A binder for this site on thioredoxin from Mycoplasmopsis felifaucium faces a chemically mixed surface, where loops bearing nonpolar side chains and open backbone groups lie beside a helix rich in carboxylates. All structures and outcomes described here are computational predictions, not measurements.

Target sequence: MKLLPWKDVERFIKHSENNKDVFFVFFTVENNQICKIMKRIMYSVENKYKDRQDILFYEVNAIESGLYMQPGTEYQLLEVPTFCVIQNKKIKYLGHNFYPEEILVDWIDEVCE

Starting binder sequence: MTLEQRQVVERMAEYYAAIRRYIRRRRRKGIDEESFEFMKILLNVVKEQIAKLERWAEEGDPEIERVLREGREVKRELERELA

Here is the predicted structure of the unmutated complex.
């Protein structure tokens, strides 16, 4: 999963020409136990969709994003890690902490249906 | 309830619903070593969330109390699967 600055990922989402493209954004901080556990799960999730050009996975440092611990922002980075599934510039699913791979796969599959 | 509390509580409610669906699926498909380990991690996260909700529930907010009940239900379901 590619680690990018938030401004780049946000730009990719806003300027996407295909409204069916799915962006999975994984917000993390350094030295967090749940983030470490979830990174391995996220590699497995990403690999399941490796042949899909319309499903894009990005990791973003939550602190670098300027969104961390800012109540009222749409990404709600009040806990880490945070997972967002975005399609057509809209957040379809958002979650915090630990999610089994099957739940994350469900989110992506439901958005693609 | 503060804006921060409301956002966190709404995410917790969705989390509990997602966990319950996961448990039901695992009951149908079978609980293997990986899903058993995942349920242990889920239980720890839910326990920490319940402690937070219990402190916030002292304010008497009925939405917090509703989500606390949902978290306790999920905790019991996870404990049953891990027994």
């Amino acid at each position: 999963m590619k680690l990018l600055p938030w401004k780049d990922v946000e730009r990719f989402i806003k300027h996407s020409e295909n409204n069916k493209d799915v962006f999975f954004v994984f917000f993390t901080v350094e030295n967090n136990q749940i983030c470490k556990i979830m990174k391995r799960i996220m590699y497995s999730v990403e690999n399941k969709y490796k042949d899909r050009q319309d499903i894009l996975f990005y990791e973003v440092n939550a602190i670098e994003s300027g969104l961390y611990m800012q109540p009222g922002t749409e990404y709600q980075l009040l806990e880490v890690p945070t997972f967002c599934v975005i399609q057509n510039k809209k957040i379809k699913y958002l979650g915090h902490n630990f999610y089994p791979e099957e739940i994350l796969v469900d989110w992506i599959d439901e958005v693609c249906e | 309830m503060t804006l921060e509390q409301r956002q966190v509580v709404e995410r917790m409610a969705e989390y509990y619903a997602a966990i319950r669906r996961y448990i039901r699926r695992r009951r149908r498909k079978g609980i293997d070593e990986e899903s058993f380990e995942f349920m242990k991690i889920l239980l720890n996260v839910v326990k920490e969330q319940i402690a937070k909700l219990e402190r916030w529930a002292e304010e008497g907010d009925p939405e917090i109390e509703r989500v606390l009940r949902e978290g306790r239900e999920v905790k019991r379901e996870l404990e049953r699967e891990l027994a």

The binder is a helical miniprotein of 83 residues. Its first helix runs from target Pro71 and Leu78, past Phe98 and Tyr99, to Glu102 and Asp106. Its second helix covers target Phe98 and Pro100 and reaches Glu79. Changes always refer to the binder, and each variant is compared with its parent, the best design at that point.

Glu4Leu/Tyr22Asn/Val45Phe is expected to weaken binding greatly. In the parent, binder Glu4 rests on target Pro71, Tyr22 on target Pro100, Glu102 and Ile103, and Val45 on target Asn97. The variant cannot be placed reliably, so its contacts are unknown. Loss of the broad Tyr22 ring is one plausible cause, but the changes cannot be separated.

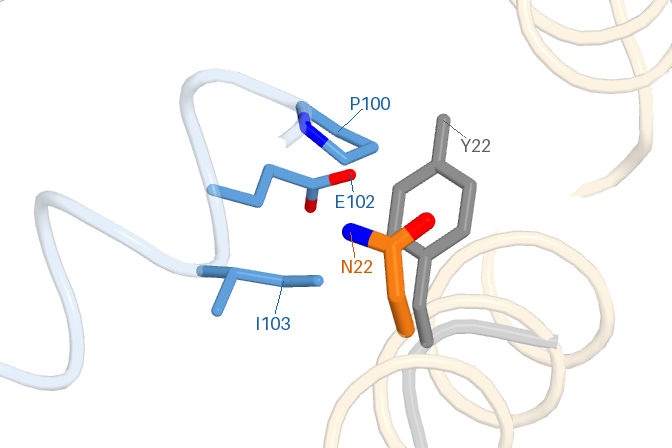
Tyr22Asn overlaid on the parent's pose, with the old side chain in gray, the new one in orange, and target Pro100, Glu102 and Ile103 in blue. Throughout, dashed lines are the polar contacts of just the one model drawn; the discussion ignores those that don't recur across predictions.

Relative to the parent, Arg26Leu is predicted to bind less well. Arg26, late in the first helix, forms a salt bridge with target Glu102. Leucine finds no lasting contact, and binder Tyr22 also loses its packing against Glu102. A short nonpolar side chain appears poorly suited to this acidic patch.

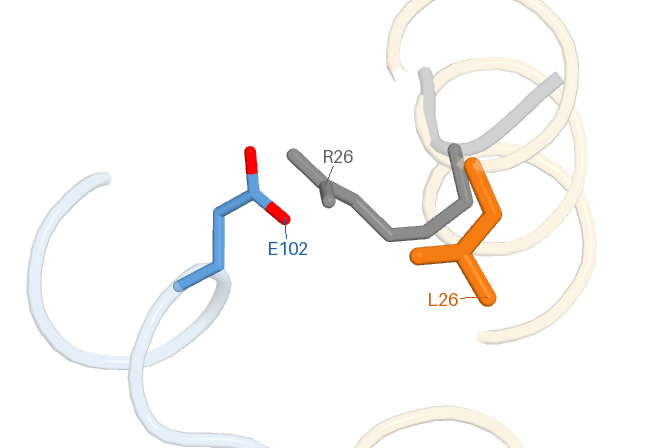
Arg26Leu beside target Glu102.

The Leu3Val/Tyr15Trp/Ala18Trp variant should, by prediction, bind far less avidly than the parent. Along the parent's first helix, Leu3 meets target Pro71, Tyr15 lies against target Phe98 and Tyr99, and Ala18 grazes target Tyr99 and Ile103. No dependable pose emerges for the variant. Two indoles about a turn apart may crowd the interface, although neither is tested alone.

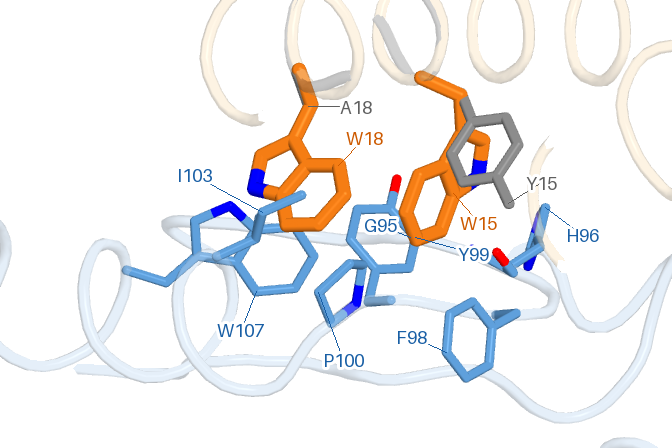
Tyr15Trp and Ala18Trp overlaid on the parent's pose, near target His96, Phe98, Tyr99, Ile103 and Trp107.

Arg26His makes computed binding weaker. Histidine still reaches target Glu102, but a hydrogen bond replaces the salt bridge. Because histidine is shorter than arginine and mostly neutral, the result suggests that polarity alone cannot substitute for a long, positively charged side chain.

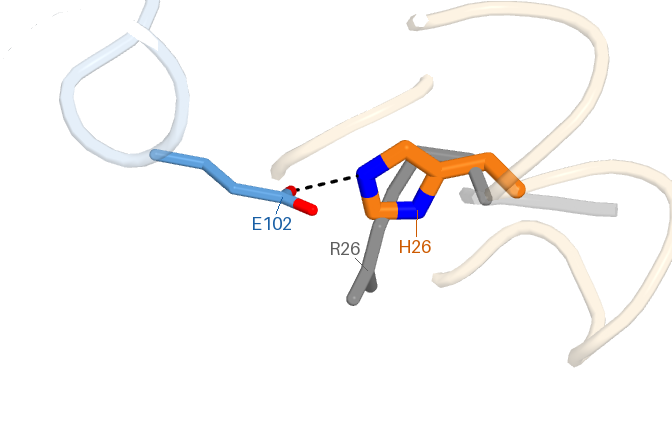
Arg26His beside target Glu102.

The binder with Tyr15His roughly matches the parent in predicted binding. At this central position of the first helix, histidine keeps the hydrogen bond to the backbone of target Phe98 and the contact with Tyr99, but no longer packs against Phe98. Binder Ala18 gains contact with target Tyr99, perhaps in compensation, while binder Leu3 shifts from target Pro71 to Gly72. The parent is retained.

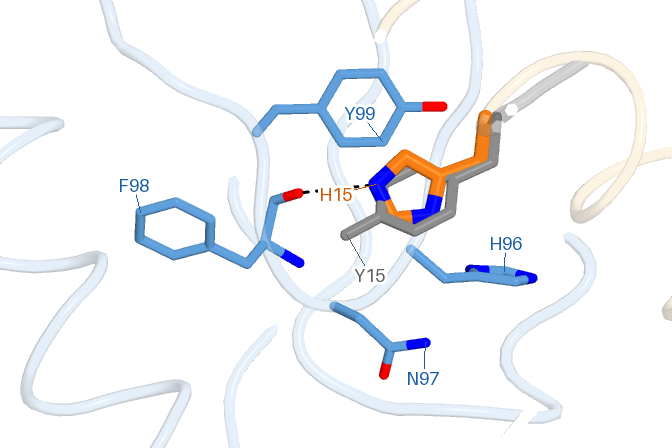
Tyr15His with target His96, Asn97, Phe98 and Tyr99.

As modelled, Tyr15Phe/Arg25Lys/Phe38Tyr looks about neutral. Binder Phe15 stays against target Tyr99 but gives up both the hydrogen bond and the packing with Phe98. Binder Lys25 preserves the salt bridges to target Glu102 and Asp106, and Tyr38, on the second helix, still covers target Ile41, Phe98 and Pro100. Conserved charge and aromatic character probably explain the tolerance. The changes are not kept.

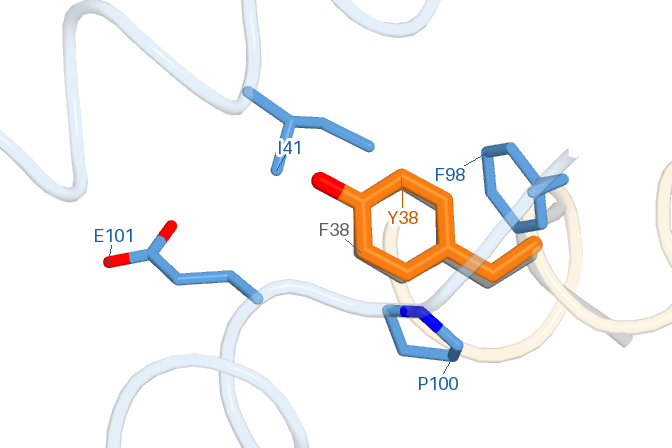
Phe38Tyr with target Ile41, Phe98, Pro100 and Glu101.

The expectation for Tyr15His/Arg25Ile/Glu73Arg is much weaker binding. Binder Ile25 packs against target Pro100 and Glu102 but cannot reproduce arginine's salt bridges, and binder Lys29 now pairs with Glu102. Binder His15 lies on target Asn97 and Phe98 without its backbone hydrogen bond, while position 73, on the third helix, makes no persistent contact in either form. Since Tyr15His alone is tolerated, the lost charge at position 25 is a likely, though unisolated, cause.

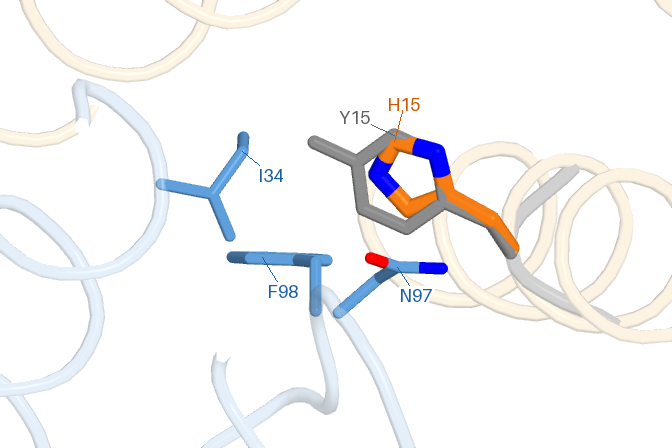
Tyr15His near target Ile34, Asn97 and Phe98, with the parent overlaid on the variant's pose.

Compared with the parent, Gln7Trp/Arg25Ile/Arg26Lys is predicted to bind far worse. The parent's Gln7 hydrogen-bonds to the backbone of target Gly72, and both arginines engage the target's acidic helix. The variant has no trustworthy pose from which to read contacts. Added bulk at position 7 and lost charge at position 25 could each contribute, and the effect of lysine at position 26 remains unresolved.

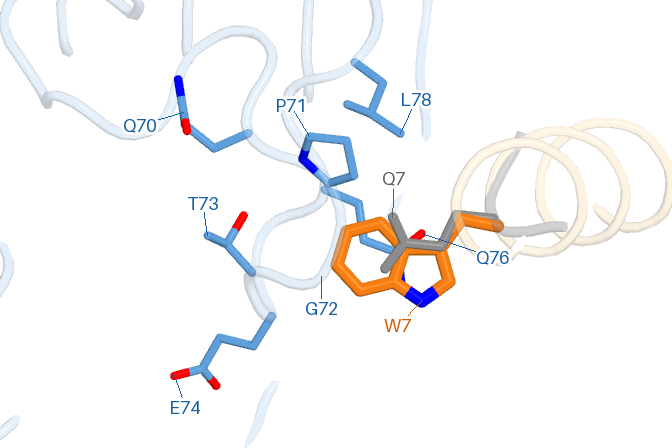
Gln7Trp overlaid on the parent's pose, near target Pro71, Gly72, Gln76 and Leu78.

The Arg26Glu variant is expected to bind much less avidly than the parent. It sets a carboxylate close to target Glu102, replacing an attraction with a likely repulsion. Binder Tyr22 loses its packing against Glu102, binder Arg25 its salt bridge to the same residue, and the distant binder Lys52 its bridge to target Glu79. This spreading disruption may explain why charge reversal costs more than leucine or histidine does.

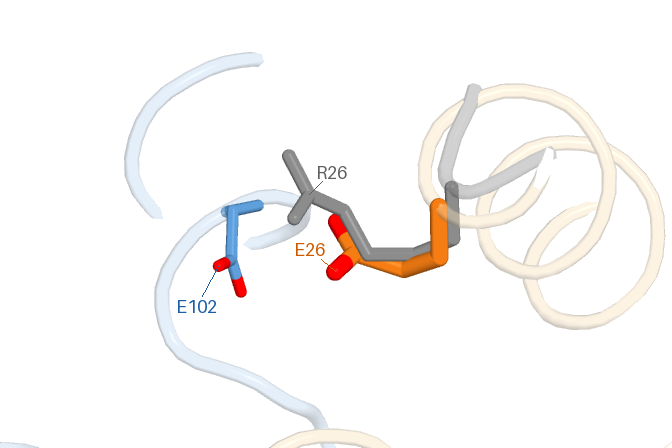
Arg26Glu beside target Glu102.

Gln7Leu/Tyr15His/Arg26Met makes modelled binding much weaker. Binder Leu7 lies against target Pro71, Gln76 and Leu78 but lacks the hydrogen bond to Gly72. Binder Met26 touches target Glu102 without pairing charges, and binder Arg25 also loses its bridge to that residue. His15 keeps the contacts it makes as a single change, so the exchange of polar interactions for nonpolar packing at positions 7 and 26 is the likelier explanation.

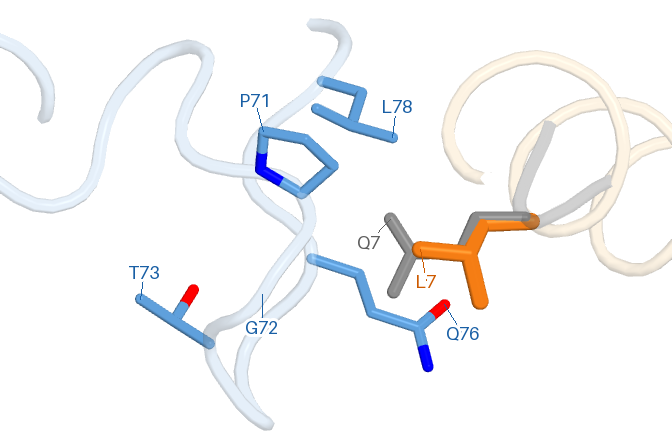
Gln7Leu with target Pro71, Gly72, Thr73, Gln76 and Leu78.

The binder with Glu4Tyr is predicted to outbind the parent. Near the start of the first helix, glutamate touches only target Pro71, whereas tyrosine extends across Met69, Pro71 and Leu78. An aromatic ring presumably covers this nonpolar loop surface better than a carboxylate, which is costly to remove from water. This variant becomes the parent.

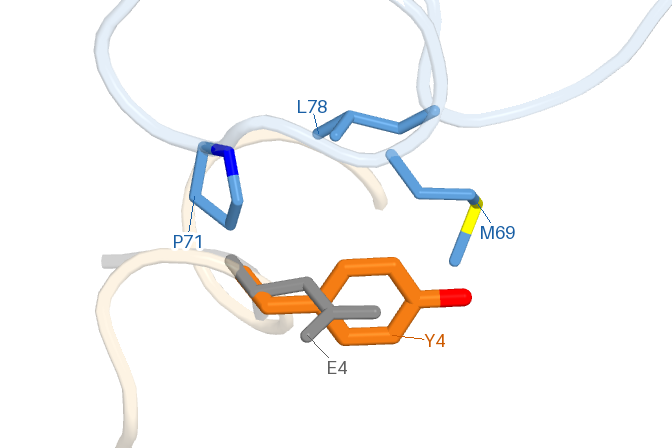
Glu4Tyr with target Met69, Pro71 and Leu78.

In the prediction, Tyr4Ile/Arg25Tyr/Phe38Val looks like a large step backward. It removes the ring lying on target Pro71 and Leu78, the charge paired with target Glu102 and Asp106, and the ring covering target Ile41, Phe98 and Pro100. The resulting pose is too uncertain to interpret, and any of these losses could contribute.

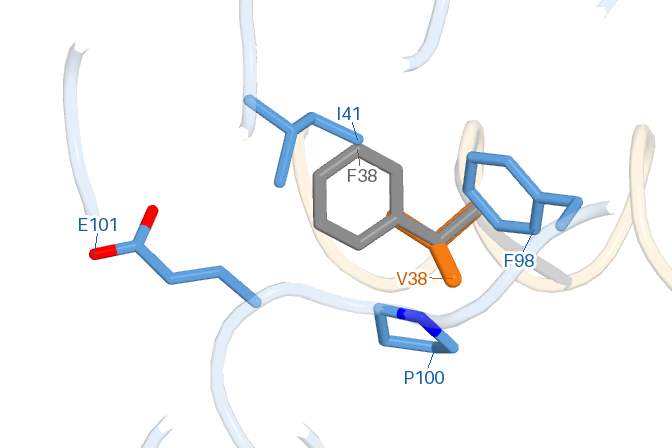
Phe38Val overlaid on the parent's pose, near target Ile41, Phe98, Pro100 and Glu101.

Glu14Asp/Tyr15His/Gln49Tyr is expected to strengthen binding. On the second helix, Gln49 only brushes target Asn97, whereas Tyr49 hydrogen-bonds to it. Binder position 14 stays marginal, moving from target Leu94 toward Tyr99, and binder His15 keeps the backbone bond to target Phe98. Binder Ala18 gains packing against target Tyr99, and binder Arg21 against target Ile103 and Asp106, while binder Val45 eases away from Asn97. The new hydrogen bond and the added packing may both help, but no single change can be credited. All three join Tyr4 in the new parent.

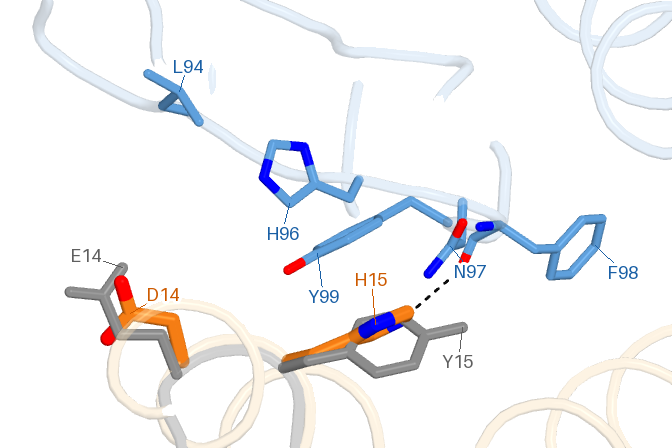
Tyr15His and Glu14Asp with target Leu94, His96, Asn97, Phe98 and Tyr99.

Relative to this parent, Leu42Val is computed to bind far worse. Leucine on the second helix spans target Phe98 and Pro100, whereas the shorter valine reaches only Phe98. Binder Arg21 also loses its packing against target Ile103 and Asp106 and its salt bridge with Asp106. Leucine's reach seems important for seating the binder, and valine's lower helix propensity may add to the penalty.

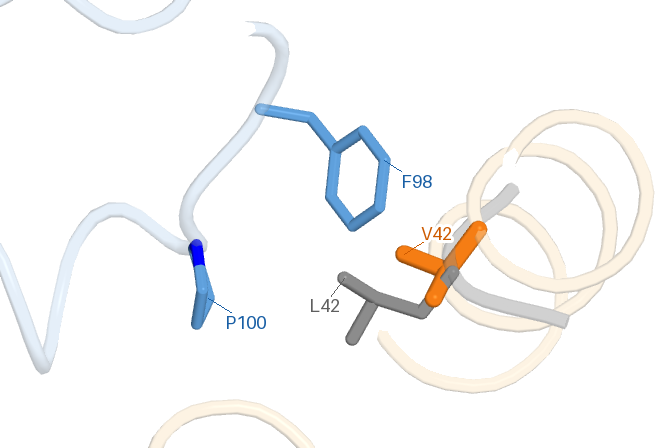
Leu42Val with target Phe98 and Pro100.

The Tyr4Asp/Gln7Met/Arg26Gly variant should, as modelled, bind far less avidly than the parent. Binder Asp4 still meets target Pro71 and Leu78, but presents a charge to these nonpolar groups. Binder Met7 retains contact only with target Gln76, losing the Gly72 hydrogen bond. Glycine at position 26 forfeits the salt bridge with target Glu102, although binder Lys29 forms one instead. The penalty plausibly comes from both ends of the first helix.

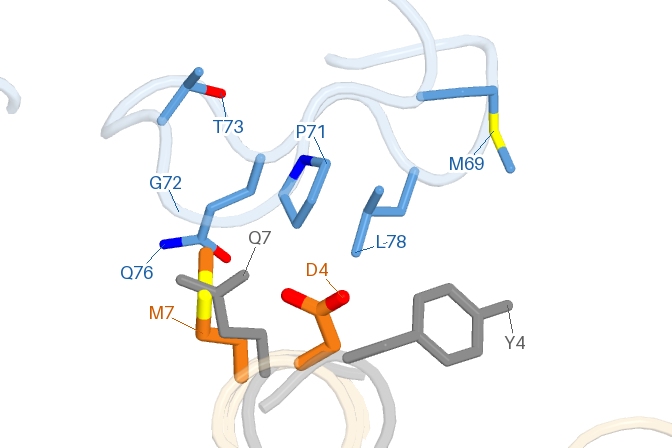
Gln7Met and Tyr4Asp with target Met69, Pro71, Gly72, Gln76 and Leu78.

Val8Lys/Ala18Asp/Tyr49Trp makes predicted binding weaker. Binder Lys8 keeps its contact with target Leu78 and adds a salt bridge to Glu79, while binder Asp18 hydrogen-bonds to target Tyr99 and packs against Tyr99 and Ile103. However, binder Trp49 trades the hydrogen bond with target Asn97 for packing against Glu79, and binder Arg21 loses packing and its bridge to target Glu110. These losses, perhaps with the cost of partly burying aspartate, appear to outweigh the new polar contacts.

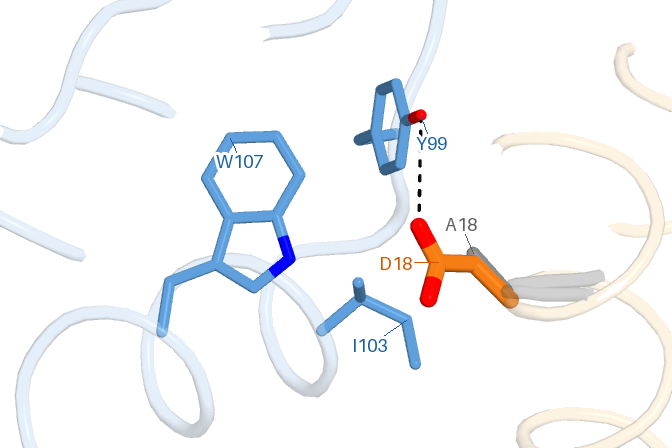
Ala18Asp with target Tyr99, Ile103 and Trp107.

The binder with Ala18Ser/Ile41Val/Leu42Tyr is predicted to underperform the parent by a wide margin. Binder Ser18 only skims target Tyr99, and binder Val41 keeps target Phe98 but loses Ile37. Binder Tyr42 contacts the same residues as leucine, yet binder Arg21 again disengages from target Ile103 and Asp106. A disturbed nonpolar fit is a reasonable inference, though the contacts do not identify the responsible change.

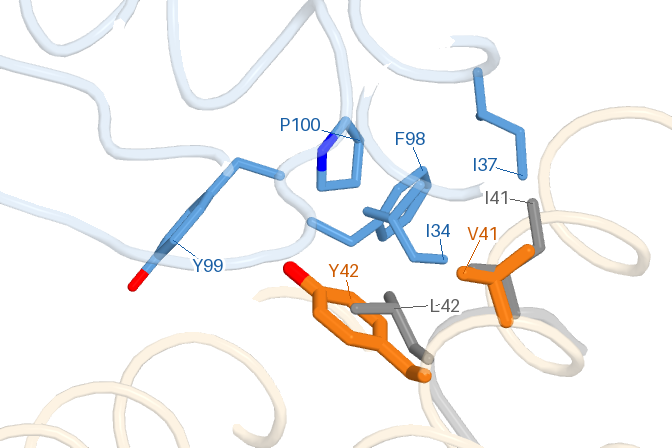
Leu42Tyr and Ile41Val with target Ile34, Ile37, Phe98, Tyr99 and Pro100.

In computed binding, Val45Ala looks like neither a gain nor a loss. Both side chains at this second-helix position make only glancing contact with target Asn97 and Phe98, so trimming probably sacrifices little. Elsewhere, binder Arg11 and His15 gain some packing as binder Ile41 and Leu42 lose some. The parent keeps valine.

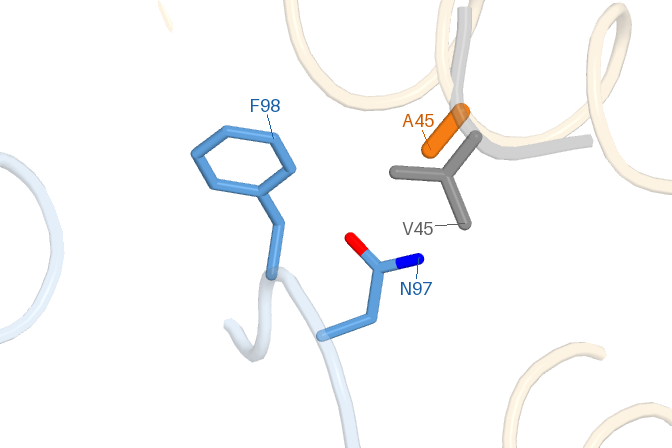
Val45Ala with target Asn97 and Phe98.

Val8Ala is expected to leave binding essentially unchanged. Valine on the first helix rests against target Leu78, which alanine scarcely reaches. Binder Gln7 also loses contact with Leu78, while binder Val45 regains packing against target Asn97. The contact from position 8 seems dispensable, possibly because binder Tyr4 still covers Leu78. The change is not adopted.

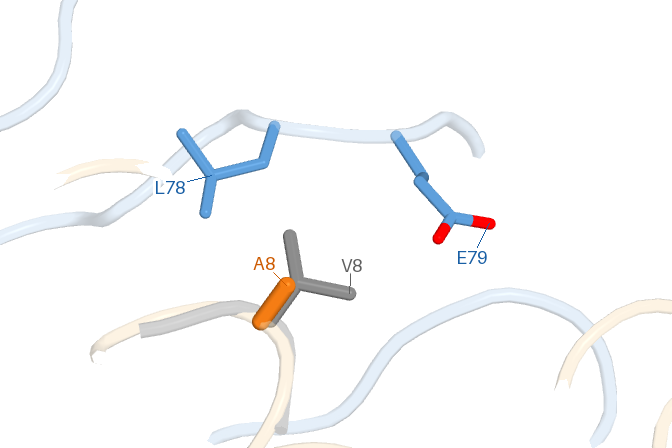
Val8Ala with target Leu78 and Glu79.

The best design overall carries Glu4Tyr/Glu14Asp/Tyr15His/Gln49Tyr. It is predicted to bind far better than the starting binder, and its interface is modelled with confidence.

Final binder sequence: MTLYQRQVVERMADHYAAIRRYIRRRRRKGIDEESFEFMKILLNVVKEYIAKLERWAEEGDPEIERVLREGREVKRELERELA

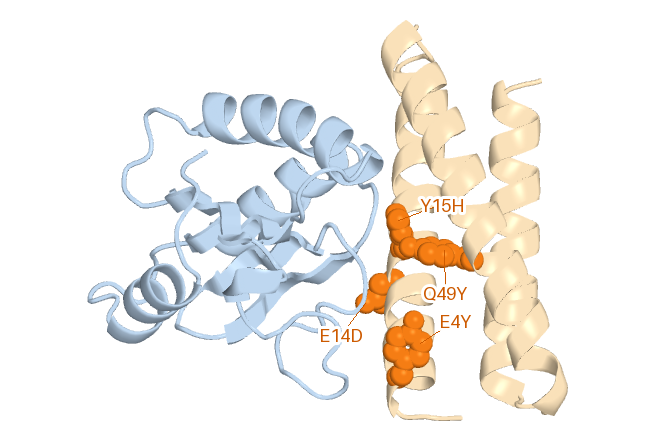
The whole final complex, with the target in pale blue, the binder in pale orange, and the side chains that differ from the start as orange spheres.

The predictions favor a binder that matches each region of the site in kind. At the loop containing target Pro71 and Leu78, they favor tyrosine at binder position 4, the only change that helps when made alone. Nearby, binder Gln7 and Arg11 hydrogen-bond to target Gly72 and Gln76, respectively, although neither contribution is isolated. Around target Phe98 and Pro100, they favor well-fitted nonpolar packing from an aromatic ring at binder position 38, isoleucine at 41 and especially leucine at 42. Position 15 accepts tyrosine or histidine, and phenylalanine in one combination, with a small alanine beside it at 18. Binder Tyr49 reaches target Asn97 as part of a favorable set of changes, while positions 8 and 45 each tolerate alanine.

Opposite target Glu102, Asp106 and Glu110, the predictions favor long cationic side chains at binder positions 21, 25 and 26. The evidence is most direct for arginine at 26, and lysine appears acceptable at 25. They argue most clearly against neutralizing or reversing the charge at 26 and against shortening Leu42. Less certainly, because these changes occur only in combination, they disfavor uncharged residues at 25, nonpolar replacements for Gln7, bulky or polar replacements for Ala18, and removal of the rings at 4, 22 and 38.